The target is a DUF6916 family protein from Caulobacter.

Target sequence: MTKLLMREDFEPHIGKQFRFVGAEFSLPLDRIEGSGEQPPGYARPPFVLIFRGPKPGPVLPGGIYDVEVETGETFWIHVSPIQTMAADRQEYQSVMA

Starting nanobody, numbered sequentially rather than by an antibody scheme: DVQLVESGGGSVQAGGSLRLSCAASGKTFDIVEMGWFRQAPGKEREGVAAGNIVTGEKYYADSVKGRFTVSLDNAENTVYLQMNSLKPEDTALYYCAARDPFRYYYDGPSSILYWGQGTQVTVSS

Computed backbone of the complex, before any changes:
Amino acid sequence: MTKLLMREDFEPHIGKQFRFVGAEFSLPLDRIEGSGEQPPGYARPPFVLIFRGPKPGPVLPGGIYDVEVETGETFWIHVSPIQTMAADRQEYQSVMA
Amino acid sequence: DVQLVESGGGSVQAGGSLRLSCAASGKTFDIVEMGWFRQAPGKEREGVAAGNIVTGEKYYADSVKGRFTVSLDNAENTVYLQMNSLKPEDTALYYCAARDPFRYYYDGPSSILYWGQGTQVTVSS
């Protein structure tokens, strides 16, 4: 049971905590990346969620998670740790392509 | 399919200044972050300075804060590094890097960054 997630589903939640169910992690959504252009053959303009975590500290393993926003909304997303140029924190991405 | 070309490296005496430039070409539309790394002989490559185009946030290594300034020209797809009050320990090969958040999706999991070939900076005492 999967609905197509849109950037607009997440924009109200920038800055809010997302609880990663079963993983003992709660991470804020830091920003959404993506130009808003929709390439041919795509069902939506692609975007990327960027979550922010502590460094040093435990790293959320990559995987598919149920997530609950602090305001009660829920999603089912794939998340991976990534290395960005922000050296003071661990970042994570969820690619919605 | 992004190419990064660095320029502006060279030799200066301690206390001097240099300005590095890096121009991105190719499929640059999705680049959201550009910056500079450096590697001295026998050391690991380290982040120096970078900027996020989406947020405007800038990052600096503690060793360069107050001396180096990163700036981005989005219209020219170019990142600059102004390097002032240079020290012999700043001697390194300086690499431009750029992040396209969709590269993982298109090119597989092994690299999220594009890299330039590097430009040498040498600071003599």
């Amino acid at each position: 049971m999967t609905k197509l997630l849109m950037r607009e589903d997440f924009e109200p939640h920038i800055g809010k905590q997302f609880r990663f169910v079963g993983a003992e992690f709660s991470l804020p959504l830091d920003r959404i990346e993506g130009s808003g252009e929709q390439p041919p053959g795509y069902a939506r303009p692609p975007f990327v969620l960027i979550f922010r975590g502590p460094k040093p500290g435990p790293v959320l393993p990559g995987g598919i998670y149920d997530v609950e926003v602090e305001t009660g909304e829920t999603f089912w997303i794939h998340v991976s740790p990534i290395q960005t140029m922000a050296a003071d924190r661990q970042e994570y991405q969820s690619v919605m392509a | 399919d992004v190419q990064l070309v660095e320029s502006g490296g060279g030799s200066v005496q301690a206390g001097g200044s240099l300005r590095l430039s890096c121009a991105a070409s190719g499929k640059t539309f999705d680049i959201v972050e550009m910056g500079w790394f450096r590697q001295a002989p026998g050391k690991e490559r380290e982040g120096v300075a970078a900027g996020n185009i989406v947020t405007g946030e800038k990052y600096y290594a503690d060793s360069v804060k107050g001396r180096f300034t990163v700036s981005l020209d989005n219209a020219e797809n170019t990142v600059y590094l102004q390097m002032n009050s240079l020290k012999p320990e700043d001697t390194a090969l300086y690499y431009c890097a750029a992040r396209d958040p969709f590269r993982y999706y298109y090119d597989g999991p092994s690299s999220i960054l594009y890299w330039g070939q590097g430009t040498q900076v040498t600071v003599s005492s």

Every structure and outcome here is a computed prediction, and none has been confirmed by experiment.

## Step 1: position 33

Can you tell me what E to F at binder position 33 does to predicted affinity?

Result: It lowers it sharply. The binder's E33, in CDR1, lies against target M85 and hydrogen-bonds to its backbone. Phenylalanine is bulkier and cannot make that bond, which may be why the variant finds no reliable binding pose. We keep the starting design.

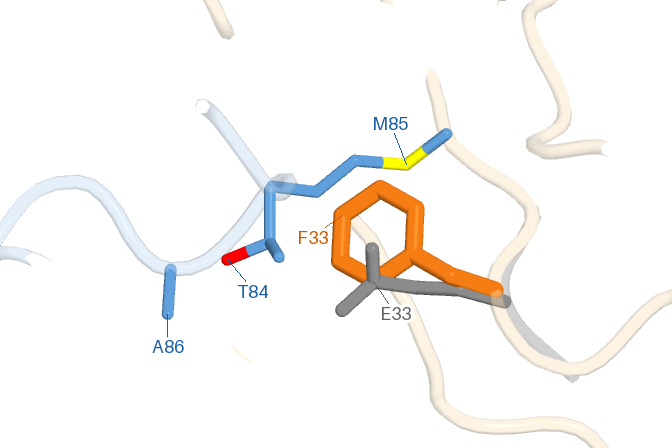
E to F at 33, overlaid on the earlier pose near target T84, M85 and A86, with the old side chain gray, the new one orange and target residues blue. Here and below, any dashes link polar atoms that lie close in one sampled model; only those that persist from model to model count as bonds in the text.

## Step 2: positions 30 and 33

Is the binder improved by D to F at position 30 together with E to H at position 33?

Result: It appears not; predicted binding worsens greatly. The binder's D30 only grazes target S35, so we might suspect the loss of its E33. But the variant has no dependable pose, and we cannot separate the mutations. Neither stays.

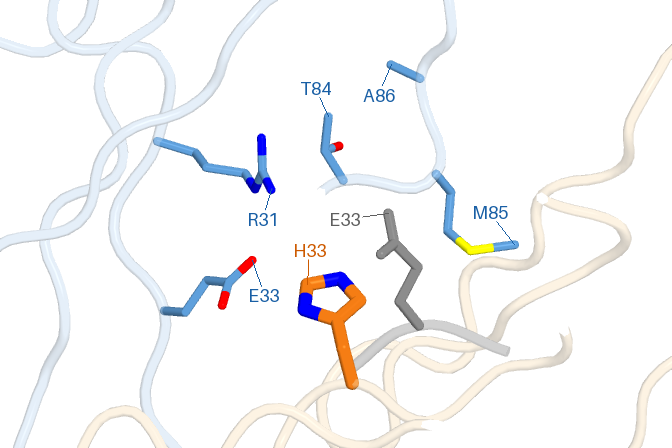
E to H at 33, with target R31, E33 and M85.

## Step 3: position 30

Does predicted binding rise after D to Y at position 30?

Result: No, it falls. Tyrosine trades a light touch on target S35 for equally light ones on P39 and P46. The binder's N52 gains a hydrogen bond to target E33, while its F102 loses contact with target G34. The ring seems to add bulk without finding a snug site, and we keep D30.

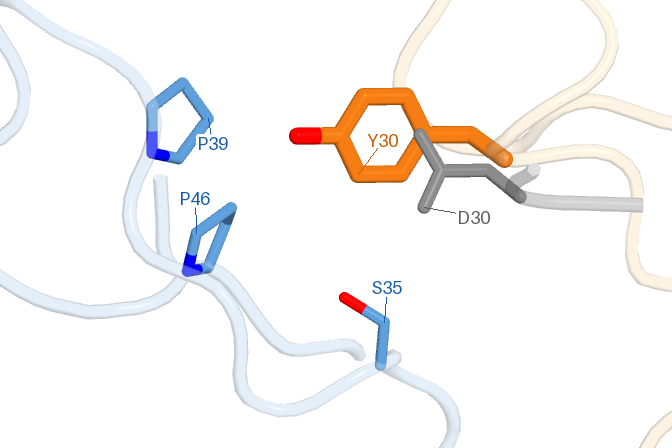
D to Y at 30, with target S35, P39 and P46.

## Step 4: position 113

Suppose we introduce L to N at position 113. Is binding predicted to drop?

Result: No, it is predicted to rise. This CDR3 leucine just brushes target M85, and asparagine makes no lasting contact, so the gain is probably indirect. The binder's I112 shifts from target I82 onto M85, its N52 hydrogen-bonds to target E33, and its Y105 leaves target A97. This becomes the best design so far.

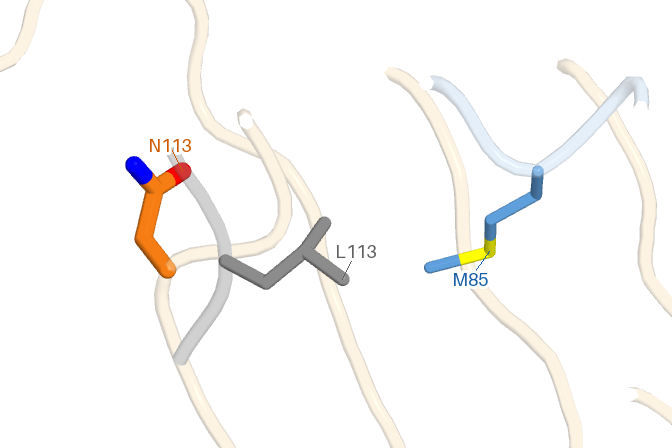
L to N at 113, with target M85.

## Step 5: position 99

Is the variant with R to N at position 99 an improvement on the best design so far?

Result: No, it is predicted to be much weaker. The binder's R99, in CDR3, forms a salt bridge with target E33 and rests on T84, despite the like charge of target R31 nearby. Asparagine has neither the charge nor the reach, a likely reason no convincing pose emerges. R99 stays.

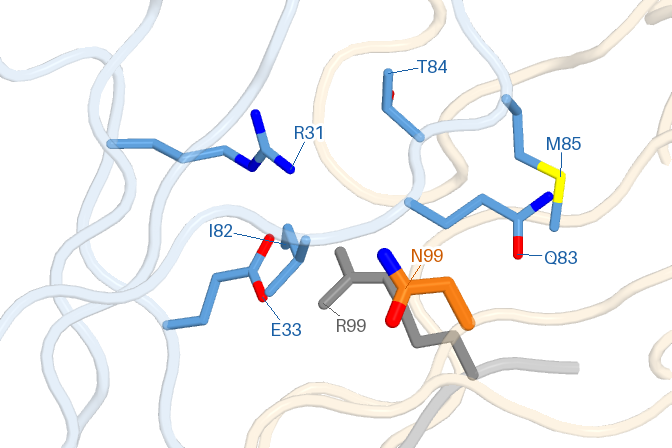
R to N at 99, with target R31, E33 and T84.

## Step 6: position 50

What is the expected effect of A to I at position 50?

Result: It is expected to diminish binding greatly. The binder's A50, in CDR2, sits against target M85. Isoleucine is hydrophobic like methionine, yet the complex no longer settles into a clear arrangement. There may be room for little more than a methyl group, so we keep alanine.

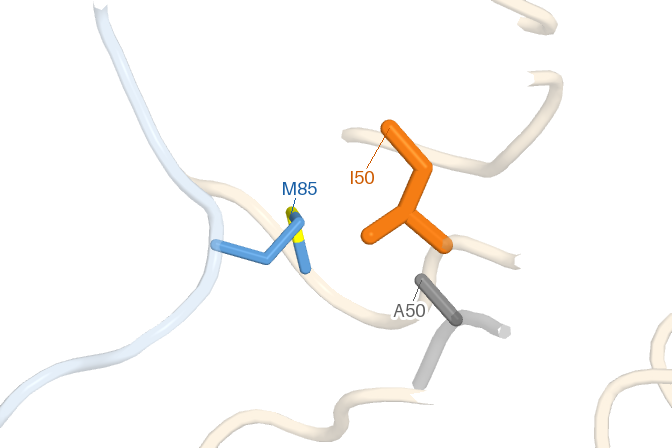
A to I at 50, with target M85.

## Step 7: positions 99 and 101

What do R to D at position 99 and P to A at position 101 do to predicted affinity?

Result: They lower it steeply. Aspartate would put a negative charge where arginine pairs with target E33. Alanine replaces a proline that leans on target V48 and may stiffen CDR3. Without a reliable pose we cannot divide the blame, and we discard both.

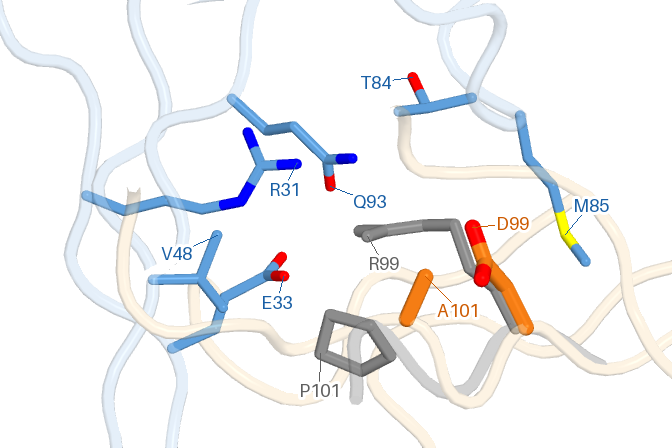
R to D at 99 and P to A at 101, overlaid on the earlier pose near target E33, V48 and T84.

## Step 8: position 30

Is the binder improved by D to T at position 30?

Result: It appears not; modelled binding worsens. Threonine gives up the faint contact with target S35 and, as with tyrosine here, the binder's F102 loses target G34. Aspartate may help shape CDR1, though its own contacts explain little. It stays.

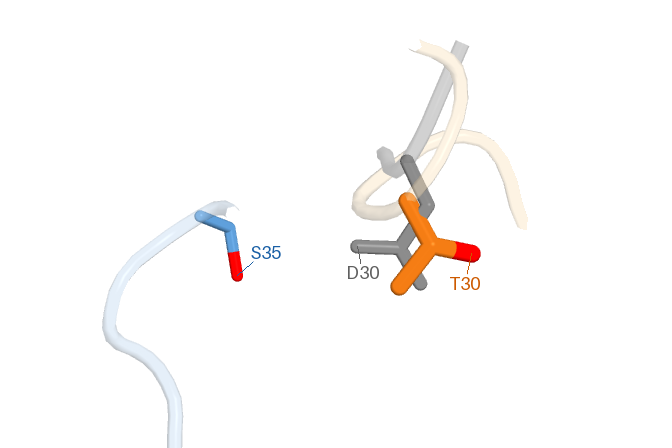
D to T at 30, with target S35.

## Step 9: positions 32 and 110

Does predicted binding rise after V to Y at position 32 and S to I at position 110?

Result: No, it falls a long way. The binder's V32 fits against target E33, and its S110 skims target Q83. Both replacements are larger, and either could crowd the interface, but the pose is too uncertain to tell. Neither is kept.

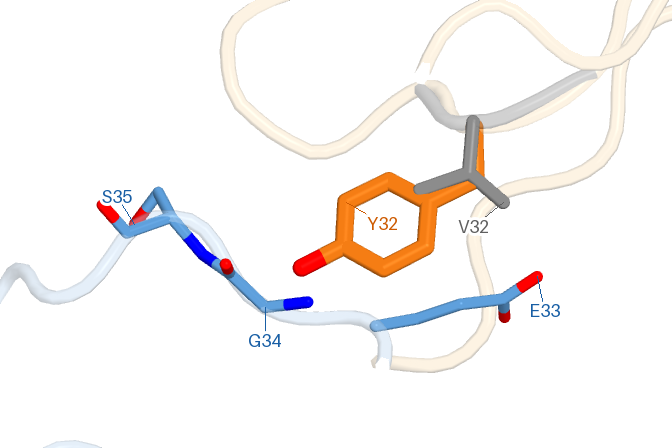
V to Y at 32, overlaid on the earlier pose near target E33, G34 and S35.

## Step 10: position 35

Assume we introduce G to L at position 35. Is binding predicted to drop?

Result: Yes, and by a lot. The binder's G35, in CDR1, only just reaches target M85, and with leucine no trustworthy pose is found. Having no side chain, glycine may leave the space that the methionine needs. We keep it.

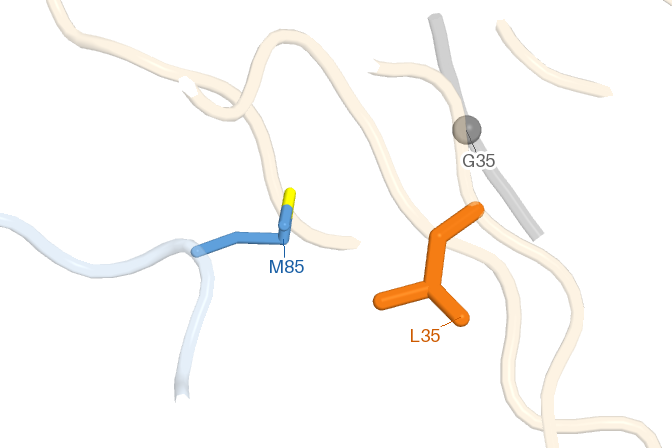
G to L at 35, with target M85.

## Step 11: position 50

Does A to D at position 50 improve on the best design so far?

Result: No, the prediction is far worse. Aspartate still meets target M85, but the binder's E33 loses both its packing and its backbone hydrogen bond there. A new bond from binder Y59 to the backbone of target A87 does not compensate. As with isoleucine, size may be the trouble, now with a charge beside a greasy side chain. A50 stays.

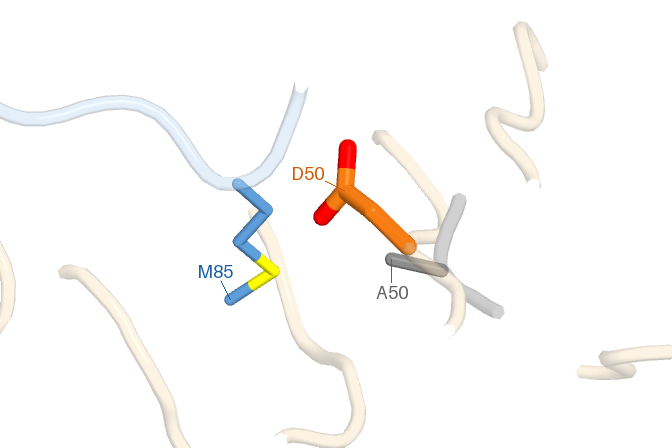
A to D at 50, with target M85.

## Step 12: position 54

Briefly, what effect should we expect from V to S at position 54?

Result: Essentially none on predicted binding. This CDR2 valine lightly touches target I32 and E33, and serine sits more firmly against that glutamate. The binder's F29 gains target P39, but its E57 loses a salt bridge to target R52 and its F102 loses target G34. The changes seem to cancel, and we keep valine.

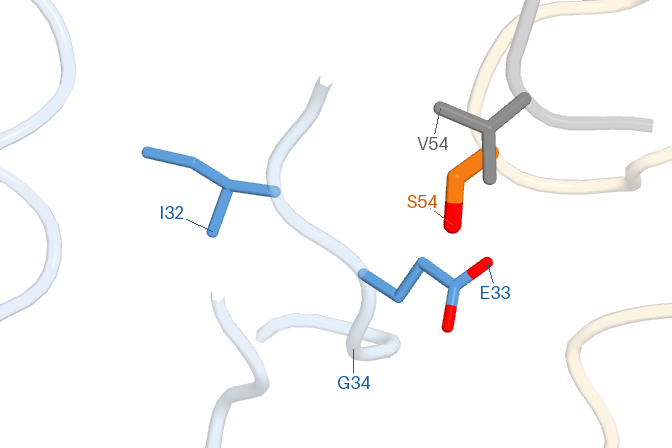
V to S at 54, with target I32, E33 and G34.

## Step 13: positions 54 and 112

Can you tell me what V to D at position 54 and I to Y at position 112 do to predicted affinity?

Result: They lower it severely. Aspartate hydrogen-bonds to the backbone of target G34, and binder Y59 bonds to target R89. However, tyrosine hardly reaches target M85, where isoleucine sat closely, and the binder's E33 again loses its hold on that residue. The new bonds seem a poor trade, whichever mutation is responsible. Both are dropped.

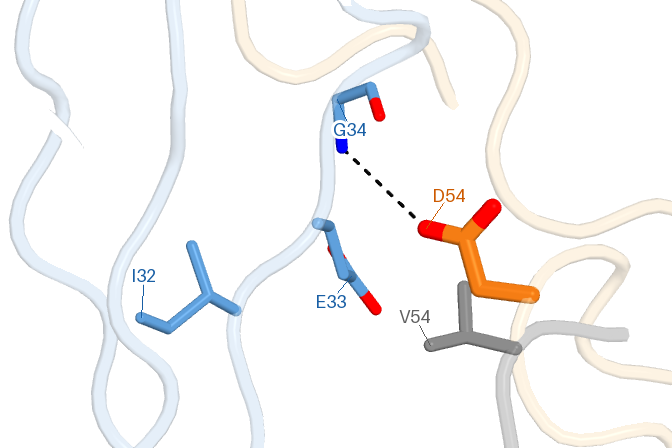
V to D at 54, with target I32, E33 and G34.

## Step 14: position 35

Is the binder improved by G to I at position 35?

Result: It appears not; predicted binding is much worse. Like leucine, isoleucine leaves the pose unresolved. Moving the branch closer to the backbone does not help, which fits a shortage of room beside target M85. Glycine remains.

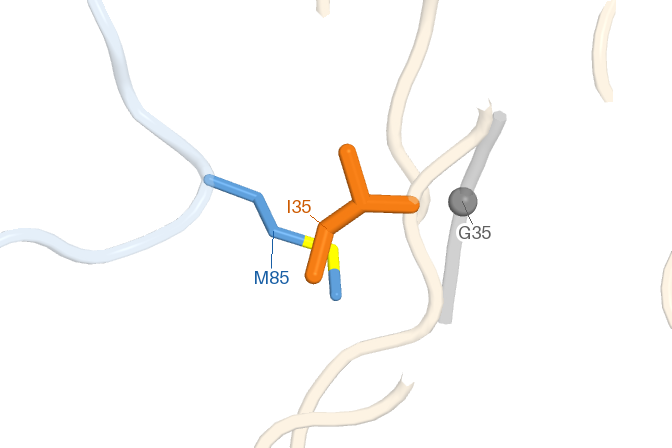
G to I at 35, overlaid on the earlier pose near target M85.

## Step 15: position 102

Does computed binding rise after F to T at position 102?

Result: No, it falls heavily. The binder's F102 spreads its ring over a largely nonpolar patch of target G34, P46, F47, V48 and V95. Threonine, probably too small and polar, holds none of it. Binder P101 also slips off target V48, although Y105 regains target A97. We keep F102.

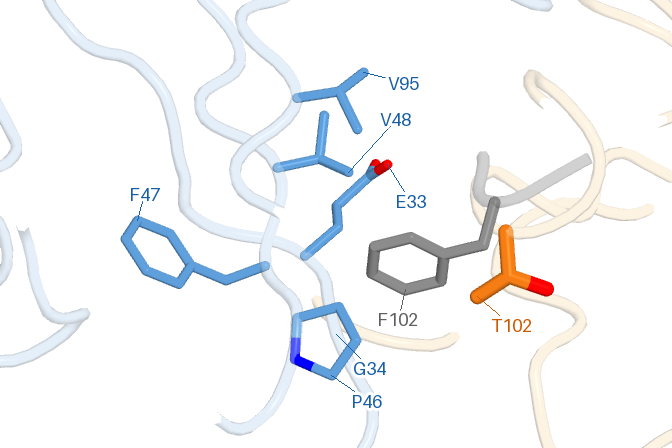
F to T at 102, with target G34, P46, F47, V48 and V95.

## Step 16: position 104

Suppose we make Y to L at position 104. Is binding predicted to drop?

Result: No, it is predicted to stay about level. Neither side chain keeps steady contact with the target, which probably explains the tolerance. The binder's E57 loses its salt bridge to target R52 at no evident cost. With nothing gained, tyrosine stays.

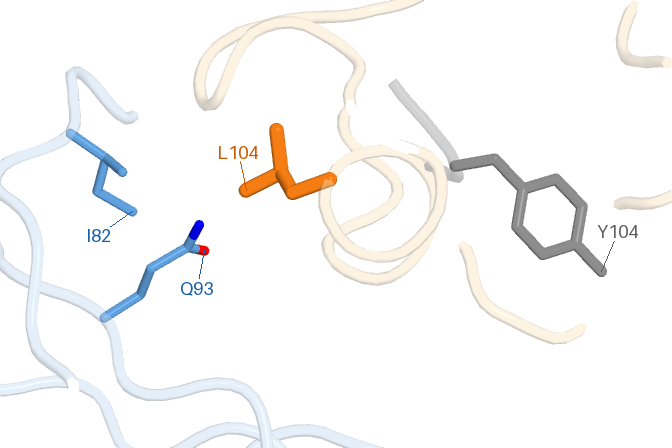
Y to L at 104, with the old binder overlaid on the new pose near target I82 and Q93.

## Step 17: positions 29 and 110

Does F to T at position 29, with S to N at position 110, improve on the best design so far?

Result: Yes, it is a predicted improvement. Before and after, position 29 only brushes target S35 and E37, and position 110 target Q83. The changes lie elsewhere. Binder A97 now meets target M85, while binder Y59 moves from M85 onto target A87 and D88. The binder's E33 escapes the like charge of target E91, and its N52 loses the bond to target E33.

The target's loop may sit better, but we cannot credit either mutation alone. Both join N113 in the best design so far.

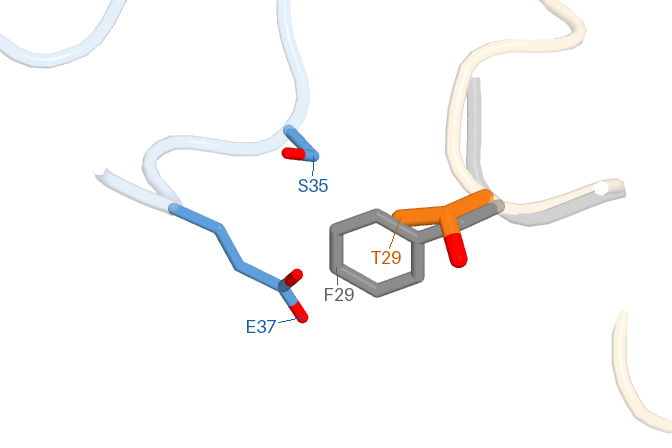
F to T at 29, with target S35 and E37.

## Step 18: position 35

In short, what is the expected effect of G to R at position 35?

Result: It is expected to weaken binding greatly. Arginine is flexible and charged, unlike leucine and isoleucine, yet it too yields no credible pose. What they share is bulk, which again suggests crowding near target M85. We keep glycine.

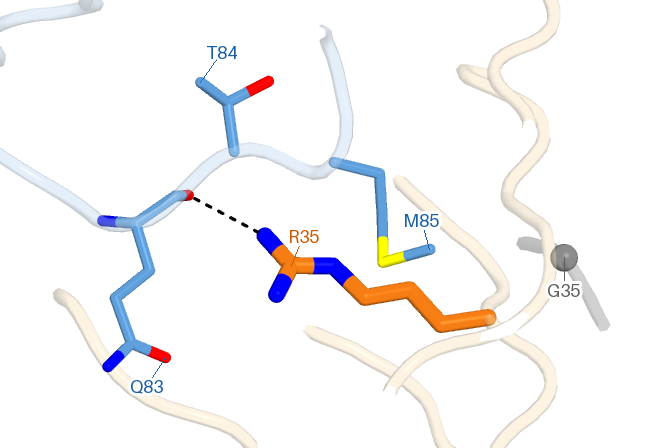
G to R at 35, with target Q83, T84 and M85.

## Step 19: position 99

What does R to Q at position 99 do to predicted affinity?

Result: It lowers it drastically. Glutamine reaches farther than asparagine but still cannot form the salt bridge to target E33, and no stable pose is predicted. Long and positive seems to be the requirement, so R99 stays.

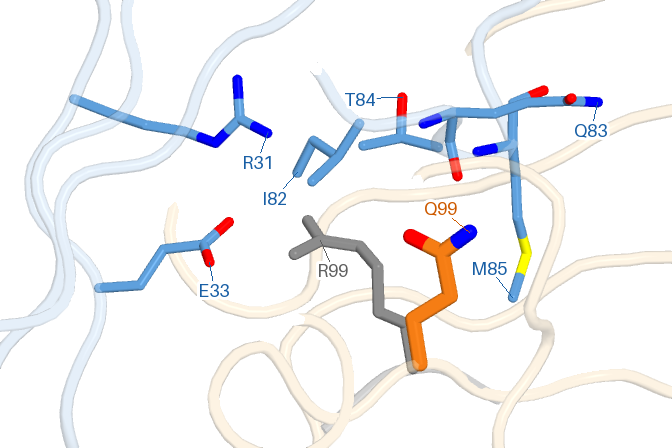
R to Q at 99, with target R31, E33 and T84.

## What the target wants

The best design overall carries F to T at 29, S to N at 110 and L to N at 113. It is predicted to bind far better than the starting nanobody, with moderate confidence in the modelled interface.

Final sequence: DVQLVESGGGSVQAGGSLRLSCAASGKTTDIVEMGWFRQAPGKEREGVAAGNIVTGEKYYADSVKGRFTVSLDNAENTVYLQMNSLKPEDTALYYCAARDPFRYYYDGPNSINYWGQGTQVTVSS

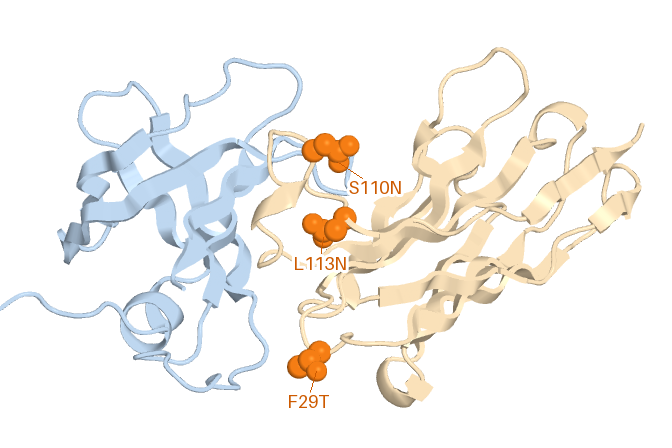
The final complex, with the target pale blue, the binder pale orange and side chains that differ from the start as orange spheres.

The predictions favor a close fit around target M85. The binder's E33 supplies a hydrogen bond to its backbone, while F37, A50, A97 and I112 give it nonpolar surroundings. Glycine at 35 and alanine at 50 appear to leave it room.

They also favor a long, positive side chain at binder position 99, paired with target E33, and a large hydrophobic ring at 102, with P101 beside it on the patch around target V48. At the rim, binder E57 pairs with target R52 and R89, and Y59 lies along target A86 to D88.

The predicted gains come from polar replacements at lightly touching positions, apparently by letting other residues settle. That is no general rule, since position 30 does best as aspartate and single changes at 54 and 104 make little difference. Above all, the predictions favor avoiding bulk or added charge beside target M85, keeping the binder's E33 and R99, and leaving the nonpolar patch covered.